User: The target is mRNA interferase from Parcubacteria bacterium 34_609.
Target sequence: MMGYPKKGEIYLVNFDPTIGHEAKKKRPALIISNNIHNQYSPLVTVAPLSSNITKVYPFEVYVSKKSTGLNENSKIMIIQLRSVDQKRLINKIGNIEDNKIINQINKVISEHFDL
Starting minibinder: MSEEQLIAVLEAFVPYASGEDGTEESMREYLRMSGFDEAEVDALVKALKKAKEKNAKYYKKAFKQ

The two are predicted to dock like this:
């Protein structure tokens, strides 16, 4: 029972429960917090993904389903980070290990803030 | 700037940009705890405030959900 979410993994995440009886919106999200944080904190930092890739803004990162293991091509909405309790992580559904994508994420952050 | 530093900058920024529990001071404190010195914190905060203003329409839409 020493498992913890790891940076680069994609989870189905239960964001902000809705009121009433409607099921909470569940969205894929990339774990971006480092593994020291992920191991010792009740929280993790995630970036949501969307399969609506009609428009991919310069501060978003396109990822293919082959590179993520997901059922659809997606975009990472990197500037929409959320800190969520780990219990909101439902199950692992993918992973990103491609250094090209990781480098693109870093470039997007840097360019967005002119750093 | 390292990947870890860039993520820390983004983590400091998001509460500030969303307008919920984040203030300029909370952003500064997060950056200090992340290991940036005062000159770096000042420069980063200036850049982050500029980005929020430049992209105000996008952030309003992005944080509605």
């Amino acid at each position: 029972m020493m498992g913890y979410p790891k940076k680069g993994e994609i989870y189905l995440v239960n964001f902000d429960p809705t009121i009433g009886h409607e099921a909470k919106k569940k969205r894929p999200a990339l774990i971006i917090s480092n593994n020291i944080h992920n191991q010792y904190s009740p929280l993790v930092t995630v970036a949501p993904l969307s399969s609506n890739i009609t428009k991919v803004y310069p501060f978003e990162v396109y990822v293919s389903k082959k590179s993520t293991g997901l059922n659809e091509n997606s975009k990472i909405m990197i500037i929409q980070l959320r800190s969520v309790d780990q219990k909101r992580l439902i199950n692992k559904i993918g992973n990103i290990e491609d250094n090209k994508i990781i480098n693109q994420i870093n470039k997007v952050i840097s360019e967005h803030f002119d750093l | 700037m390292s990947e870890e530093q860039l993520i820390a900058v983004l983590e400091a920024f998001v509460p500030y940009a969303s307008g919920e529990d984040g203030t300029e001071e909370s952003m500064r404190e997060y950056l200090r705890m992340s290991g940036f010195d005062e000159a770096e914190v000042d420069a980063l905060v200036k850049a982050l405030k500029k980005a929020k203003e430049k992209n105000a329409k996008y952030y309003k839409k992005a944080f509605k959900q």
All structures and binding outcomes here are computer predictions, not measurements.

For the first round, I'm tempted to drop E3→Y from the panel. Would I miss a better binder?

Reply: Yes, keep it; predicted binding improves. In the binder's first helix, E3 forms a salt bridge with target K7 and touches N106. Tyrosine instead packs against K7, I32, I102 and I105 and hydrogen-bonds to the I32 backbone. Covering that largely nonpolar patch probably outweighs the lost charge pair. This becomes the running best.

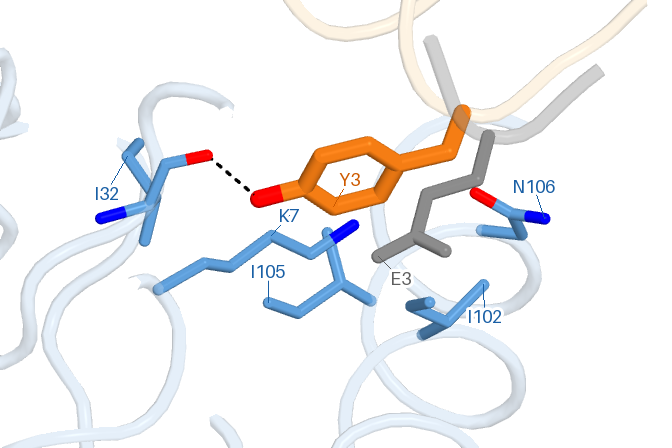
E3→Y, with the old side chain gray, the new one orange, and target K7, I32, I102, I105 and N106 blue. Only one of the repeated predictions is pictured each time, with dashes for its possible hydrogen bonds; the description keeps to bonds found in a majority of the models.

User: I'm planning to introduce Y3→D next. What happens to binding?

Reply: Predicted binding falls sharply. Aspartate touches and hydrogen-bonds to target N106 but gives up all of tyrosine's contacts. It seems too short and polar to cover the isoleucines, so Y3 stays.

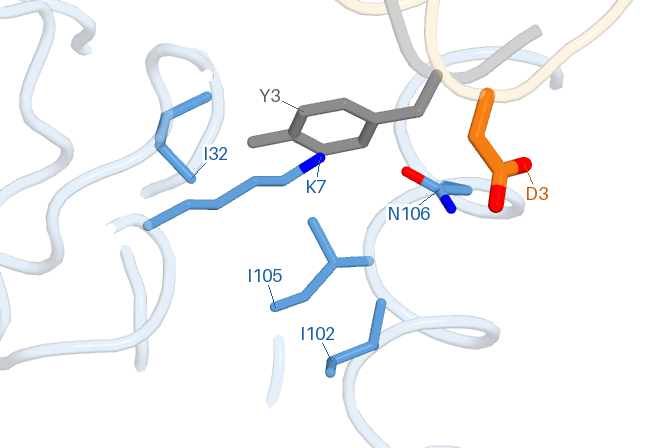
Y3→D beside target K7, I32, I102, I105 and N106.

User: Assess whether Y59→R damages binding.

Reply: It does, severely, in the prediction. Binder Y59, in the third helix, packs against target I79 and H112 and hydrogen-bonds to H112. With arginine, no reliable bound arrangement emerges. A flexible, charged chain may be a poor replacement for the ring.

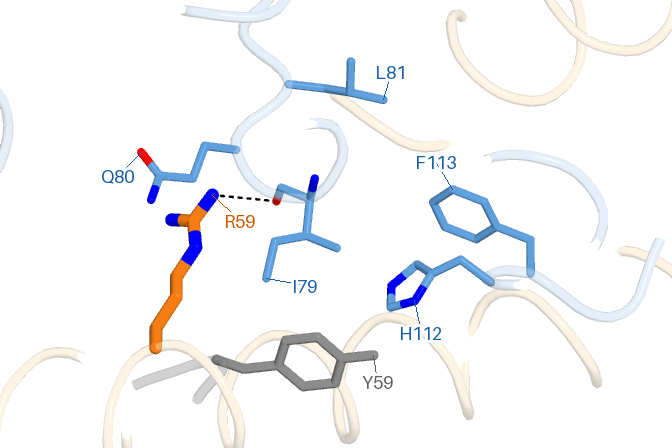
Y59→R near target I79, Q80, L81, H112 and F113.

User: Would skipping L6→T mean missing a better binder?

Reply: Yes, it is predicted to bind better. L6, in the first helix, rests against target N106 and I109. Threonine keeps both contacts and adds a hydrogen bond to N106, which plausibly suits this partly polar spot. Elsewhere, binder Q65 gains hydrogen bonds to target E60 and K75, while binder E11 loses one to T45, so the benefit may not be purely local. T6 joins Y3 in the running best.

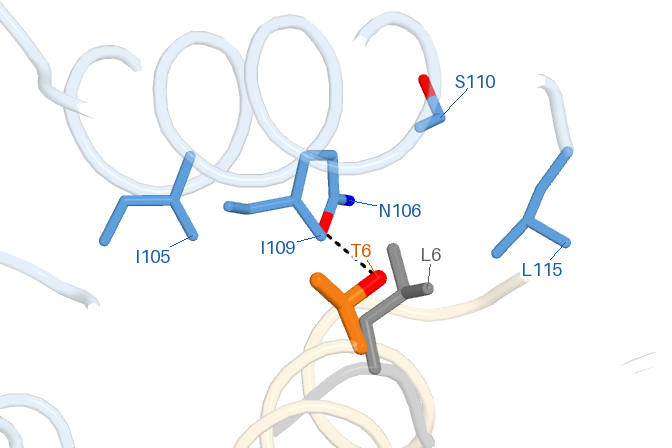
L6→T near target I105, N106, I109, S110 and L115.

User: What happens if I then introduce T6→F?

Reply: Expected binding drops steeply, with no dependable placement of the binder. Phenylalanine cannot make threonine's hydrogen bond to target N106, and its ring may crowd the space beside I109.

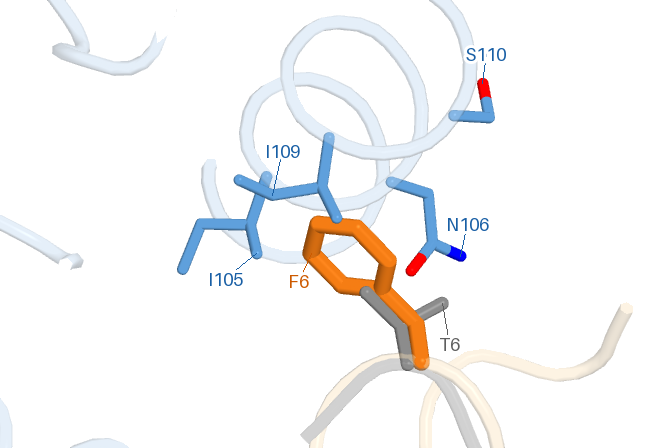
T6→F laid onto the earlier design's pose, near target I105, N106, I109 and S110.

User: Does Y59→W harm binding?

Reply: Yes, modelled binding suffers badly. Binder Y59 now lies against the target's F59 and I79 as well as its hydrogen-bond partner H112. Tryptophan yields no trustworthy complex. Given the arginine result too, the site seems to favor tyrosine's particular shape and hydroxyl.

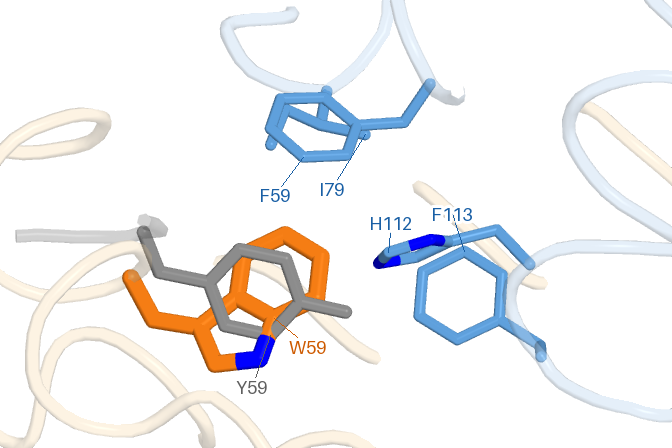
Y59→W beside target F59, I79, H112 and F113.

User: I'm inclined to leave out L44→V. Would I be passing up a better binder?

Reply: You would; predicted binding rises. Leucine and valine at this third-helix position both touch target L115, and binder A47 now reaches it too. The smaller side chain may let the helix settle closer. The running best now carries Y3, T6 and V44.

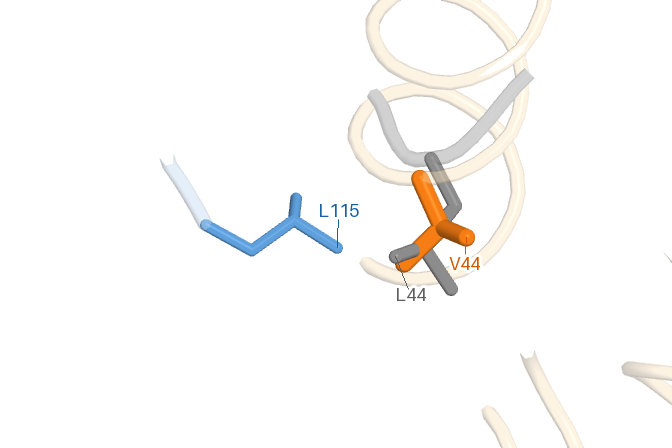
L44→V beside target L115.

User: I plan to try N55→S this round. How does binding respond?

Reply: It is predicted to decrease greatly. Binder N55, in the third helix, only grazes target H112, yet serine leaves the binder's placement uncertain. So slight a contact doesn't explain the loss.

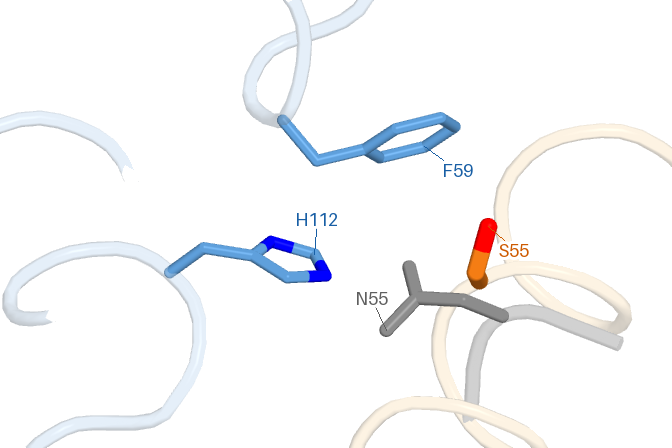
N55→S laid onto the earlier design's pose, near target F59 and H112.

User: Assess whether T6→V hurts binding.

Reply: It does; computed binding is much weaker, with no convincing pose. Valine has threonine's shape but no hydroxyl for target N106, suggesting that hydrogen bond matters. Leucine also lacks it and still docks in the earlier designs, so the bond is probably not the whole explanation.

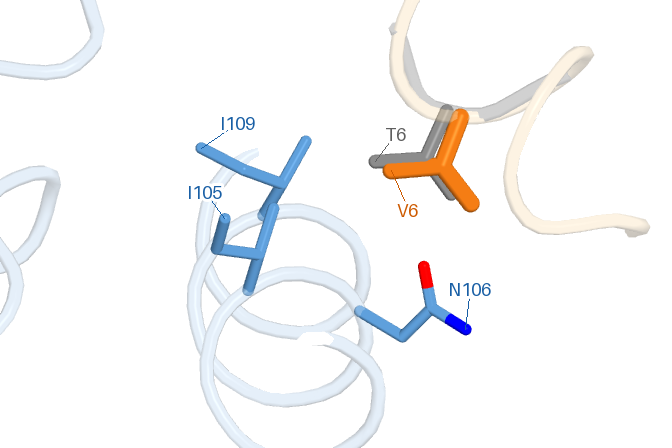
T6→V laid onto the earlier design's pose, near target I105, N106 and I109.

User: If I drop F63→G, do I miss a better binder?

Reply: No, drop it; predicted binding declines markedly. Binder F63, late in the third helix, packs against target I79, whereas glycine makes no consistent contact and may loosen the helix. Some contacts form elsewhere, but binder Y3 loses its hydrogen bond to target I32, and V44 leaves L115.

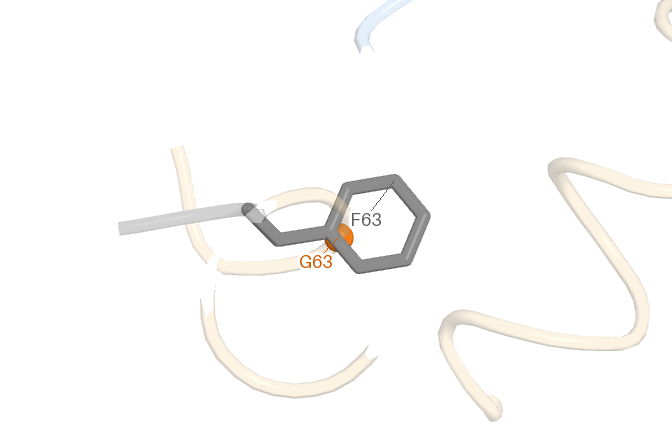
F63→G, with the old binder laid onto the new pose and no target residue close enough to draw.

User: What would introducing Y58→M do?

Reply: Modelled binding decreases sharply. Binder Y58, in the third helix, sits against target Y57 and F59. Methionine gives no credible bound structure, perhaps because a flexible chain cannot match a flat ring against those aromatics.

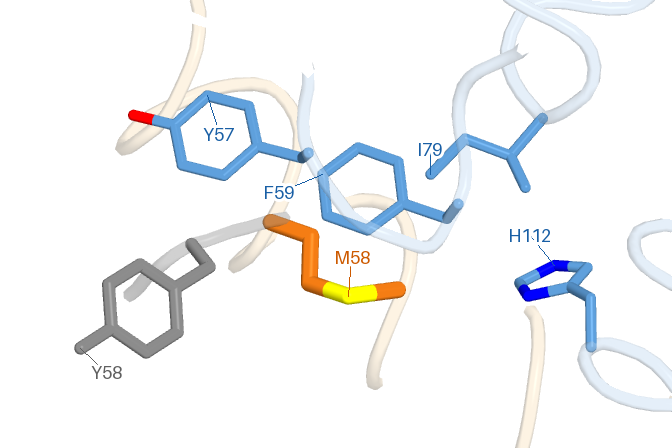
Y58→M near target Y57, F59, I79 and H112.

User: Check whether F63→L damages binding.

Reply: It does; predicted binding suffers heavily. Leucine still touches target I79, as binder F13 and Y59 now do, but binder T6, V9 and V44 lose packing against N106, F113 and L115, respectively. The smaller side chain may alter how the whole binder sits.

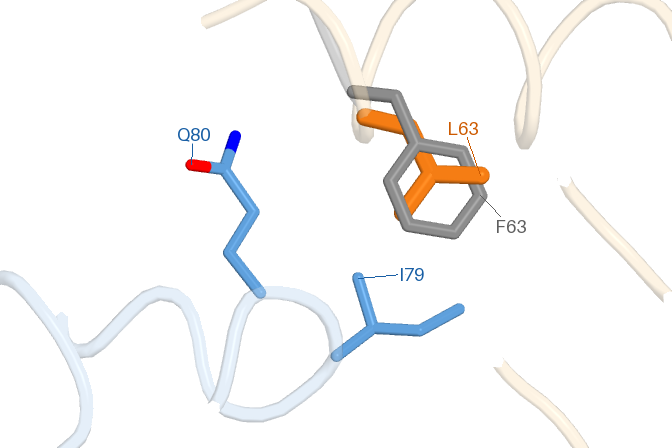
F63→L beside target I79 and Q80.

User: I'm tempted to cut E11→F. Would that cost me a better binder?

Reply: No, expected binding is far poorer. E11, in the first helix, lies against target L81, which might seem to invite a hydrophobic partner. Yet phenylalanine produces no well-defined complex. The ring may be too bulky, or a polar tip may be useful near target T45.

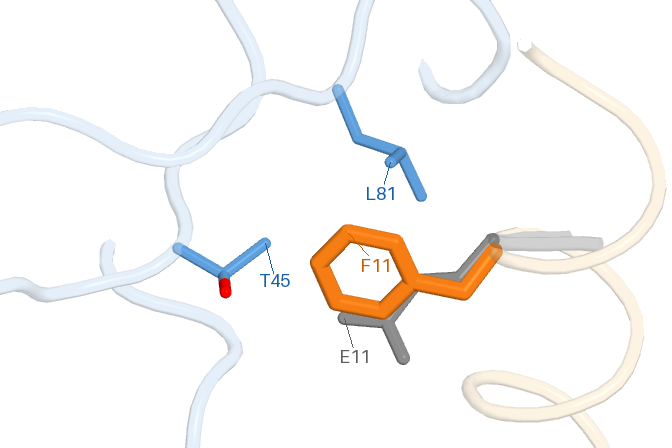
E11→F laid onto the earlier design's pose, near target T45 and L81.

User: Suppose I introduce L10→W. What happens?

Reply: Predicted binding drops substantially. L10, in the first helix, nestles among target I78, L81 and I109. Tryptophan keeps these contacts and adds I79 and F113, while binder E11 regains its hydrogen bond to T45. The contacts don't explain the decline, though the large ring might fit with strain.

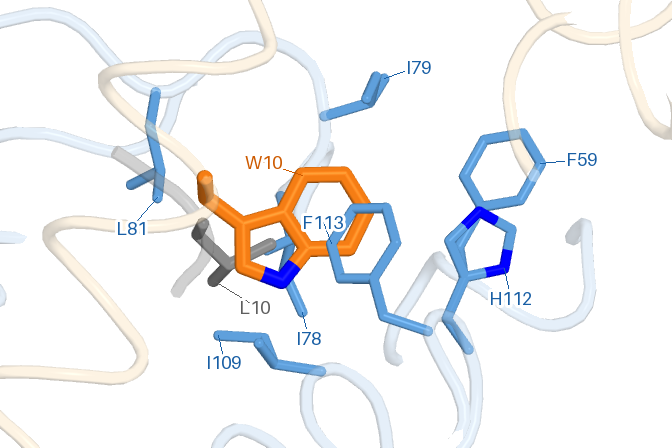
L10→W among target F59, I78, I79, L81, I109, H112 and F113.

User: Is F63→M damaging to binding?

Reply: Yes, computed binding is much worse. Methionine keeps the contact with target I79, and binder Y59 gains one there, so contacts alone offer no explanation. Together with glycine and leucine, it suggests that phenylalanine's broad, rigid ring matters.

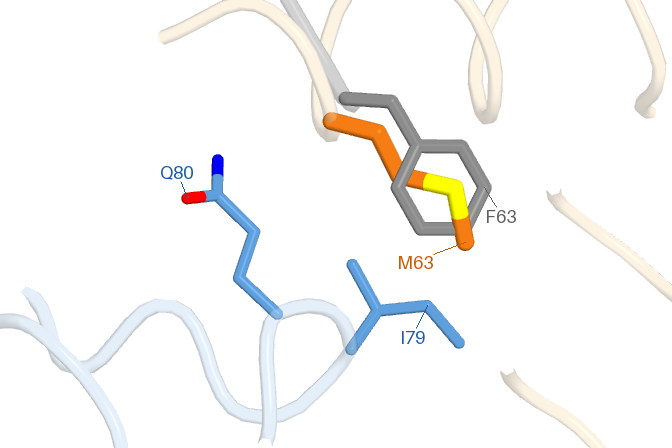
F63→M beside target I79 and Q80.

User: Would dropping L10→F mean overlooking a better binder?

Reply: No, predicted binding falls a long way, and no reliable pose is found. As with tryptophan, an aromatic ring appears to fit less well than leucine among target I78, L81 and I109.

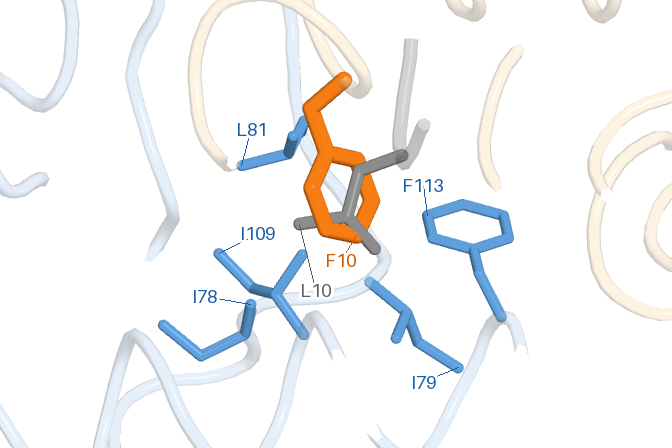
L10→F among target I78, I79, L81, I109 and F113.

User: Which design is best overall, and what does this target want?

Reply: The best combines E3→Y, L6→T and L44→V. It has a confidently modelled interface and is predicted to bind far better than the start.

Final sequence: MSYEQTIAVLEAFVPYASGEDGTEESMREYLRMSGFDEAEVDAVVKALKKAKEKNAKYYKKAFKQ

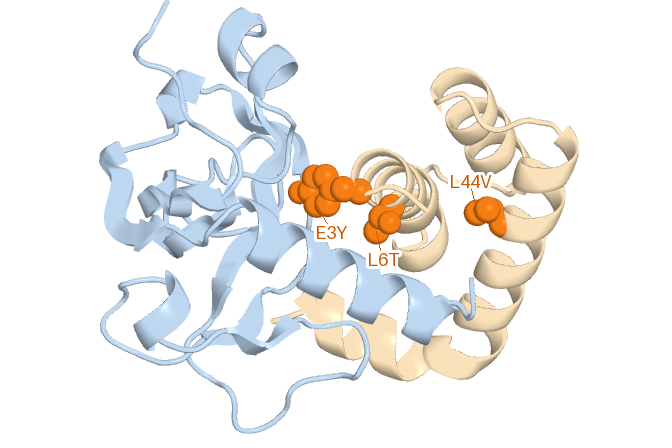
The final complex, with the target pale blue, the binder pale orange and side chains that differ from the start as orange spheres.

The predictions favor closely fitted nonpolar packing with a few well-placed hydrogen bonds. On the binder's first helix, they favor tyrosine at 3 to cover target I32, I102 and I105, threonine at 6 to bond with N106, and leucine at 10 against I78, L81 and I109.

On the third helix, they favor valine at 44 beside target L115, tyrosine at 58 against Y57 and F59, tyrosine at 59 bonding to H112, and phenylalanine at 63 on I79. Binder V9, F13, L48 and A51 also surround target F113, though they are untested.

The predictions argue against acidic residues at 3, purely nonpolar ones at 6, the aromatics tried at 10 and 11, serine at 55, and every replacement tried at 58, 59 and 63. Fit appears to matter more here than added bulk or extra contacts.